User: What surface does this minibinder cover on its target, a lipoyl-binding domain-containing protein from Candidatus Bathyarchaeota archaeon?

Target: MVWLASGEFIKYLYMPKVEIKSLKPKSKMTVLAWLKDEGEIFVRLEPILYVKTDVGVVEVKAPQTGVLQKKLVDEGAAITVGQPLAIFTEPGERVRFYGG

Starting binder: DMYFKGIPTIVTSKVEDEELFKKVLEEVLKLLKENGFDKIKRIIVRIKKKEEGSSPSYKEKIIFVVELENGKWVKVNVYVDEDNNMKLELKVIQ

Modelled complex:
């Protein structure tokens, strides 16, 4: 499904940097659990998902208040730093899917 | 951190009804044992209240992220209705 709306509404939740004390540059990260469902409101700093990393389980927290619109990765998926994980909007914004 | 039946249990949200939570956790451990997931290293717990108008209709969703001694992870979702009836869903993550 192609999900499109004005870029002014759509915000991305990105996988943040994880501080690593290892000399190795590569990092294994896997989505463990989504804590919010699509359509749910969240507030700034609320945990949105858990990610397994080389240094333990990391909480990915909401950067601002919003509504979860789309999960871009499934539980069990391998992910990398800076990867978009979800699409969200401010509360009250309308999002339309433009499908073929 | 807390320990429940010798298992490190990390609850990342406020527990408002400790008696209900203990009953829920007992049912989760029972389900895990019945499915052969009885060697548990730790449990991470998130309790969330469901938004009005959400479907299915429940008052709480409790998410258990379970690390097994063999390195596998299992997720158990528990849905608690207004009468404290429980529905459990188990998913192997890795």
């Amino acid at each position: 499904m192609v999900w499109l709306a004005s870029g002014e509404f759509i915000k991305y939740l990105y996988m943040p940097k994880v501080e690593i004390k290892s000399l190795k540059p590569k990092s294994k990260m896997t989505v463990l659990a989504w804590l919010k469902d699509e359509g749910e409101i969240f507030v700034r700093l609320e945990p949105i998902l858990y990610v397994k990393t080389d240094v333990g389980v990391v909480e990915v927290k909401a950067p601002q208040t919003g509504v979860l619109q789309k999960k871009l990765v499934d539980e069990g998926a391998a992910i990398t730093v800076g990867q978009p994980l979800a699409i969200f909007t401010e509360p009250g914004e309308r999002v339309r899917f433009y499908g073929g | 951190d807390m320990y429940f039946k010798g298992i490190p249990t990390i609850v990342t949200s406020k527990v408002e009804d400790e008696e209900l939570f203990k009953k829920v956790l007992e049912e989760v451990l029972k389900l895990l044992k019945e499915n052969g997931f009885d060697k548990i290293k730790r449990i991470i717990v998130r309790i969330k209240k469901k938004e009005e108008g959400s479907s299915p209709s429940y008052k709480e969703k409790i998410i258990f992220v379970v690390e097994l001694e063999n390195g596998k992870w299992v997720k158990v979702n528990v849905y608690v209705d207004e009468d404290n009836n429980m529905k459990l869903e188990l998913k192997v993550i890795q």

Reply: The binder lays its sheet across the target's strands and adjoining loops. It covers a largely hydrophobic patch made of target L32, A33, L35, P47, Y50 and V57, along with the acidic D37, E40 and E75. All structures here are computed rather than measured, as is every verdict on whether an edit strengthens, weakens or maintains binding.

User: What happens with the binder edits R46->K, E51->L and K75->Y?

Reply: The modelled interface deteriorates sharply, so the starting design remains the parent sequence, on which further edits are made. There, binder R46 rests against target L35 and P47, and binder E51 against target E40. Binder K75 forms a salt bridge with target E75 and a hydrogen bond to the W34 backbone. The variant cannot be placed reliably, and no single edit can be blamed.

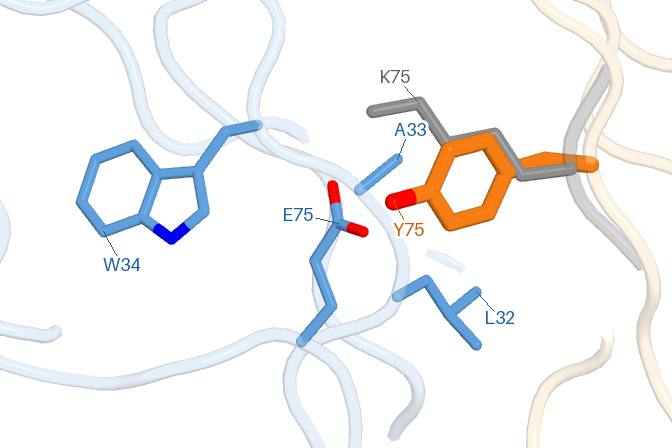
K75->Y is overlaid on the parent's pose, with the old side chain gray, the new one orange, and target L32, A33, W34 and E75 blue. Dashes in these pictures mark polar contacts in a single prediction; the description keeps to bonds found in a majority of the models.

User: And T12->I, K30->E and E51->A?

Reply: This step also makes the modelled interface deteriorate badly, and it is dropped. Isoleucine lacks the hydroxyl with which binder T12 can hydrogen-bond to target Y50, and alanine offers target E40 less surface. Binder K30, on the helix, has no lasting target contact. Without a dependable pose, the cause stays uncertain.

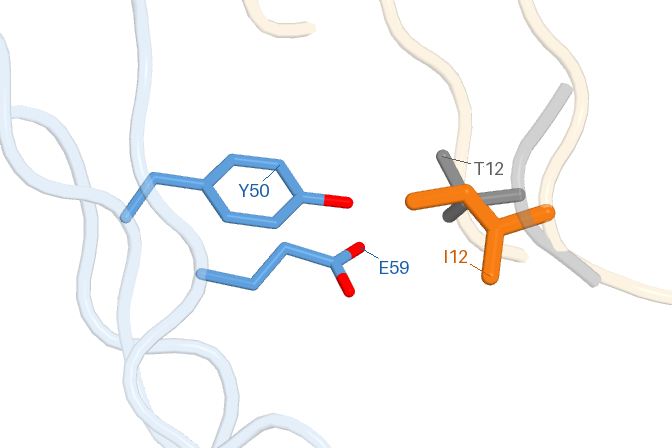
T12->I is shown with target Y50 and E59.

User: What about R46->A, K48->R and K75->F?

Reply: The modelled interface holds about level, and the parent sequence stays. The binder sits differently, however. Its R48 trades the lysine's contacts with target L35 and E40 for the W34 backbone and salt bridges to D37 and E75, though it nears the positive K71. Binder F75 lies against target L32, A33 and Y50, while A46 still touches target L35. The new contacts may offset those lost.

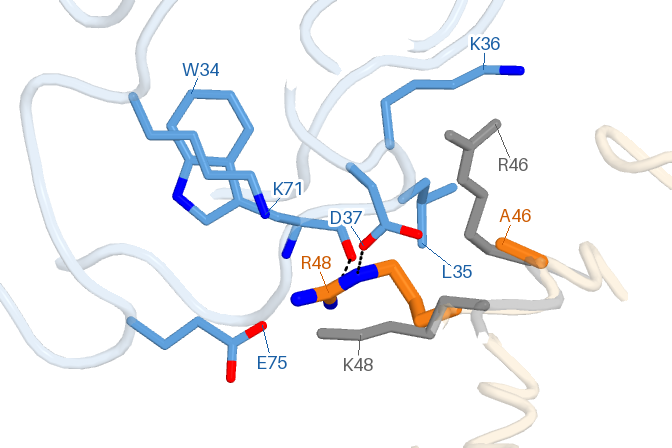
K48->R and R46->A appear near target W34, L35, D37, K71 and E75, with the old binder overlaid on the new pose.

User: What does Q94->I do?

Reply: The modelled interface improves, and the edit joins the parent sequence. At the end of binder strand 6, glutamine only grazes target T30 and K52. Isoleucine settles against T30, L32 and G76, and neighbouring binder I93 gains contact with target E75. A branched, nonpolar side chain probably covers this edge of the hydrophobic patch better.

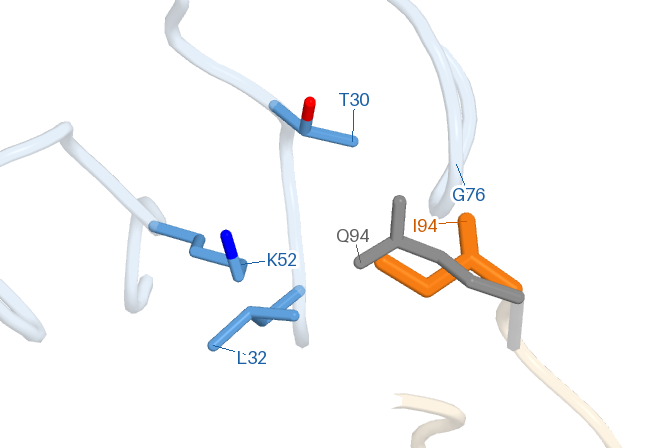
Q94->I is shown among target T30, L32, K52 and G76.

User: How does R46->E fare?

Reply: It causes a large deterioration in the modelled interface and is discarded. The arginine, on binder strand 3, lies against target L35 and P47, whereas the variant finds no convincing placement. Repulsion from nearby target E46 and E59 is a plausible reason.

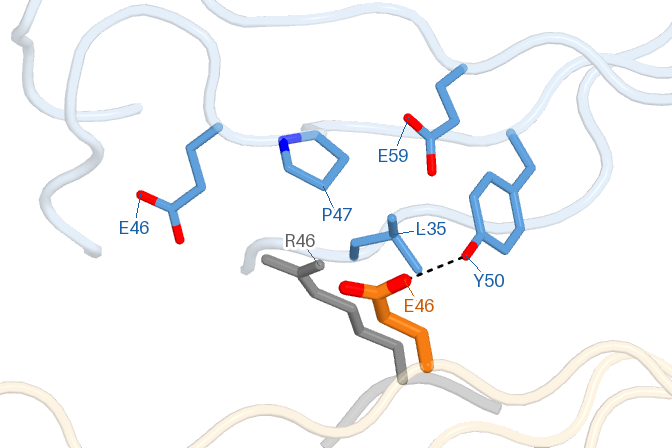
R46->E appears with target L35, E46, P47, Y50 and E59.

User: And K50->Y, K61->N and K75->Y together?

Reply: The modelled interface deteriorates severely, so none is kept. Binder K50 has no regular partner, but K61 and K75 pair with target D37 and E75. Removing positive charges opposite these acids may be costly, although the variant's pose is too uncertain to confirm this and the edits are not separated.

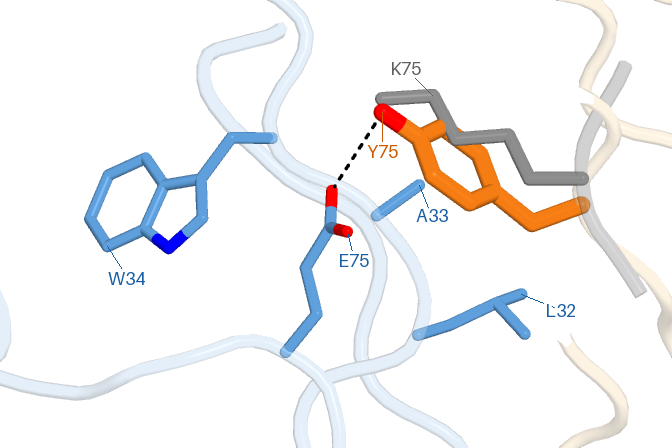
K75->Y is shown beside target L32, A33, W34 and E75.

User: What if the only edit is K61->E?

Reply: The modelled interface deteriorates, and the lysine stays. Its salt bridge from binder strand 4 to target D37 gives way to neighbouring negative charges, which likely repel. Binder K75 also loses its hydrogen bond to the target W34 backbone, and a new contact between binder V65 and target L32 apparently fails to compensate.

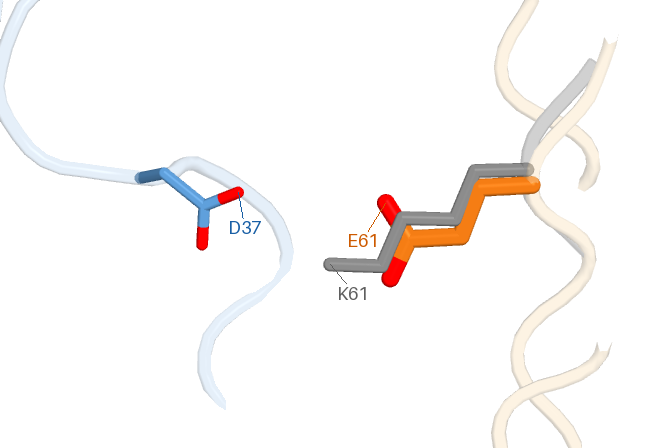
K61->E is drawn with target D37.

User: What comes of E51->Q?

Reply: This step improves the modelled interface, so Q51 is carried forward with I94. In this binder loop, both glutamate and glutamine touch target E40 and hydrogen-bond to the I41 backbone, but glutamine also nestles against I41. The neutral amide probably suits the spot because it keeps the same reach without putting a negative charge beside target E40.

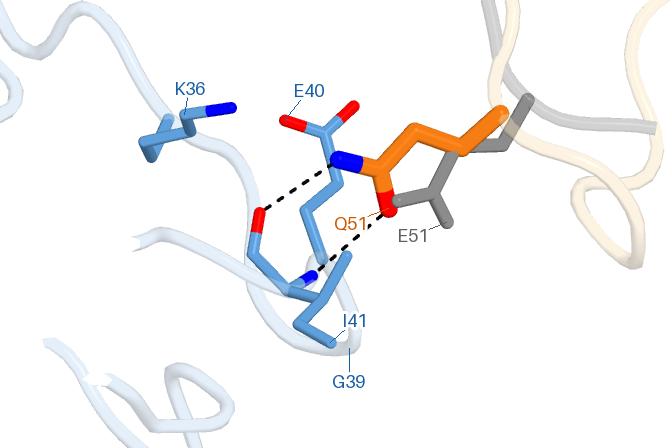
E51->Q is shown with target K36, G39, E40 and I41.

User: And next door, E52->P?

Reply: The modelled interface is essentially unchanged, and the edit is not adopted. Neither glutamate nor proline at this binder loop position engages the target consistently.

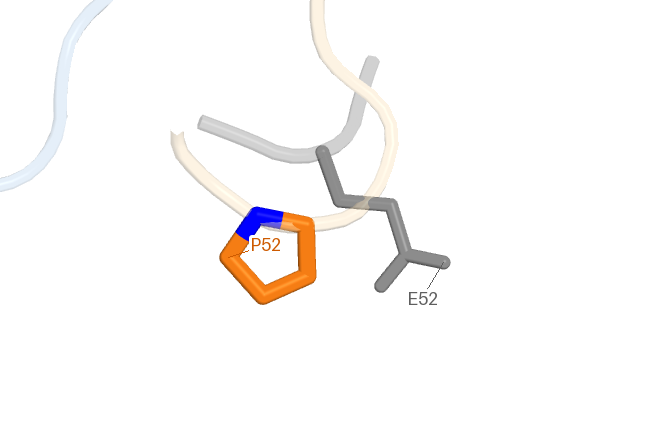
E52->P is shown with no target residue near enough to draw.

User: What does R46->Q give?

Reply: A deterioration in the modelled interface, so the parent sequence keeps arginine. Glutamine still touches target L35 and adds a hydrogen bond to Y50, but leaves P47, while binder T12 loses its own bond to that tyrosine. Elsewhere, binder K48 gains packing against target L35, and binder I94 shifts from target G76 to K52. Poorer coverage of target P47 may contribute to the loss.

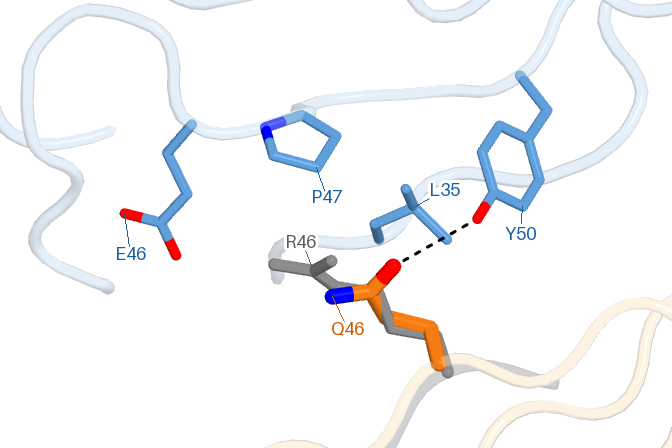
R46->Q appears beside target L35, E46, P47 and Y50.

User: How about T12->R?

Reply: The modelled interface comes out much the same, and threonine stays. Arginine in this binder loop gives up the hydrogen bond to target Y50 and only brushes Y50 and E59. Binder R46, however, picks up a hydrogen bond to target Y50 and a salt bridge to E59, which may balance the exchange.

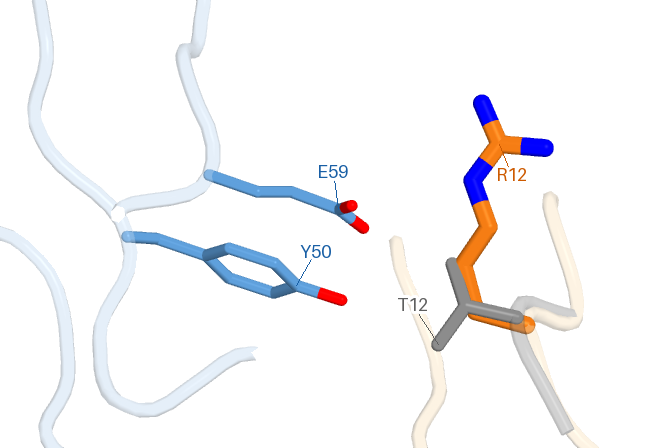
T12->R is drawn with target Y50 and E59.

User: And Y3->I?

Reply: It makes no appreciable difference to the modelled interface and is left out. Neither side chain at this site on binder strand 1 keeps in contact with the target.

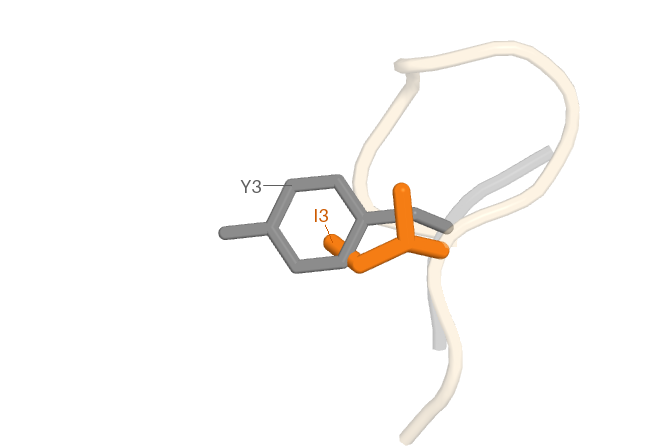
Y3->I is shown with no target residue within drawing range.

User: What follows from R46->G, K91->R and I94->F?

Reply: The modelled interface deteriorates greatly, and the parent sequence stands. Glycine gives up the packing against target L35 and P47, and binder K48 loses its hydrogen bond to the L35 backbone. Phenylalanine keeps none of isoleucine's contacts with target T30, L32 and G76, while binder R91 preserves the salt bridge to target E75. Lost packing at binder positions 46 and 94 is the likelier cause, but their shares are unknown.

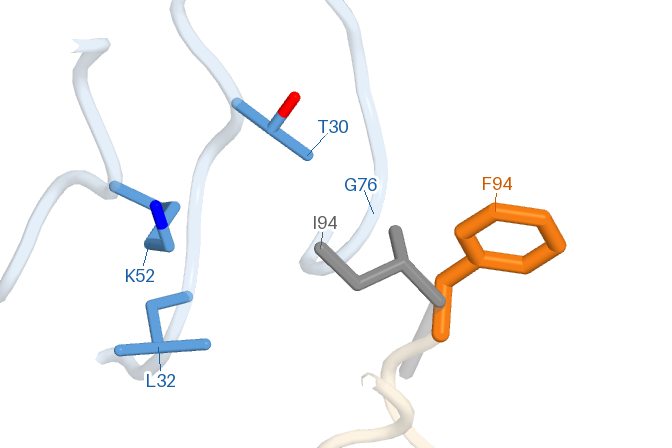
I94->F appears with target T30, L32, K52 and G76.

User: What about K91->A alone?

Reply: With this edit the modelled interface deteriorates, so it is set aside. Alanine on binder strand 6 cannot replace the lysine's salt bridge to target E75. That pairing seems to be worth more than the contact binder I94 gains with target K52.

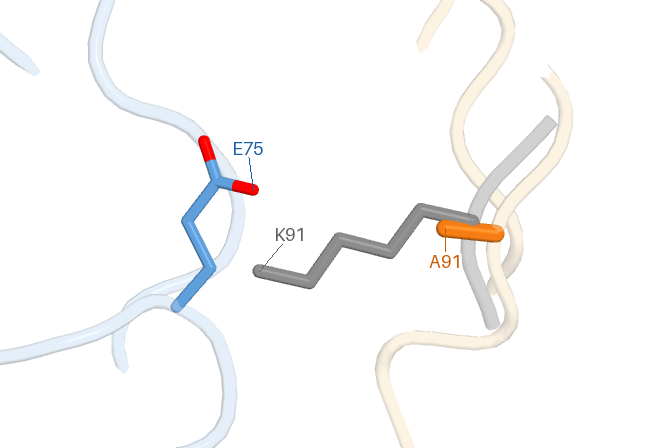
K91->A is shown with target E75.

User: And a step combining T12->R, K23->R and R46->Y?

Reply: The modelled interface improves, and all three enter the parent sequence. Binder R12 exchanges threonine's hydrogen bond to target Y50 for a salt bridge to E59. Binder Y46 covers target L35 and P47, as arginine does, and helix position 23 has no stable contact before or after. Since T12->R alone is neutral, one reading is that tyrosine preserves the packing while leaving target E59 free for binder R12. Neither of the other edits is tested alone, so the credit belongs to the combination.

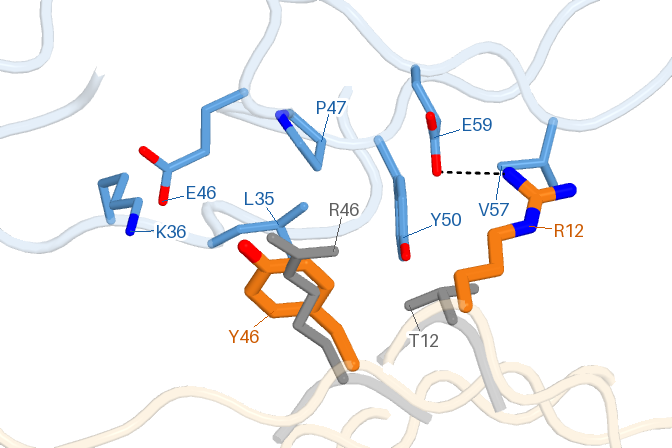
R46->Y and T12->R are shown with target L35, P47, Y50, V57 and E59.

User: What happens with I93->T?

Reply: The modelled interface deteriorates steeply, and isoleucine is retained. On binder strand 6, I93 presses against target L32 and E75, whereas the smaller, polar threonine merely skims G76. Binder K91 also loses its salt bridge to target E75, and binder I94 loses target T30 and G76. This suggests that I93 seats the whole end of the strand.

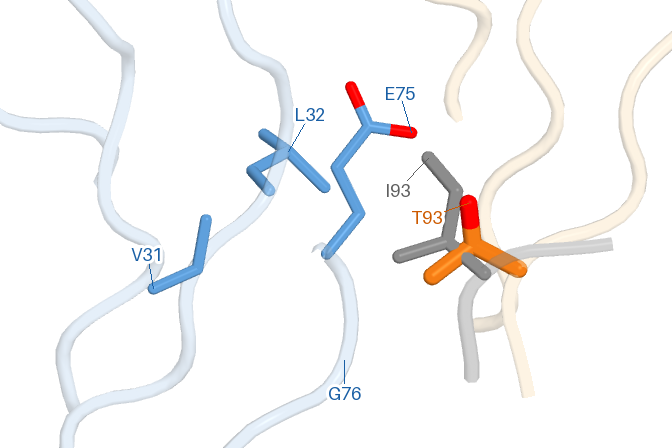
I93->T appears among target V31, L32, E75 and G76.

User: Which design comes out best overall?

Reply: The one carrying T12->R, K23->R, R46->Y, E51->Q and Q94->I. Its modelled interface is greatly improved over the start and is predicted with confidence.

Final binder: DMYFKGIPTIVRSKVEDEELFKRVLEEVLKLLKENGFDKIKRIIVYIKKKQEGSSPSYKEKIIFVVELENGKWVKVNVYVDEDNNMKLELKVII

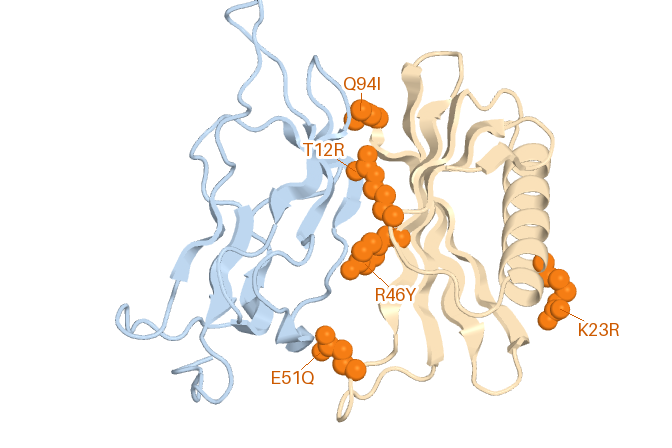
The whole final complex shows the target in pale blue and the binder in pale orange, with side chains that differ from the start as orange spheres.

User: So what does this target want from a binder?

Reply: The predictions favor a nonpolar sheet face over the target's hydrophobic patch. Binder I44, I63, V65 and W73 together cover target L32, L35, Y50 and V57, though no step tests them. Isoleucines at binder 93 and 94 extend that cover toward target T30 and G76. At binder 46, tyrosine or arginine is large enough to span target L35 and P47.

Around the patch, they favor positive side chains facing the target's acids: binder K48 with target D37 and E40, K61 with D37, K75 and K91 with E75, and, alongside binder Y46, R12 with E59. Neutral glutamine at binder 51 suits the approach to target E40 and I41.

They disfavor glutamate at binder 46 or 61, glutamine at 46, alanine at 91 and threonine at 93. Glycine at 46, tyrosine at 75 and phenylalanine at 94 also warrant caution, although each appears only alongside other edits.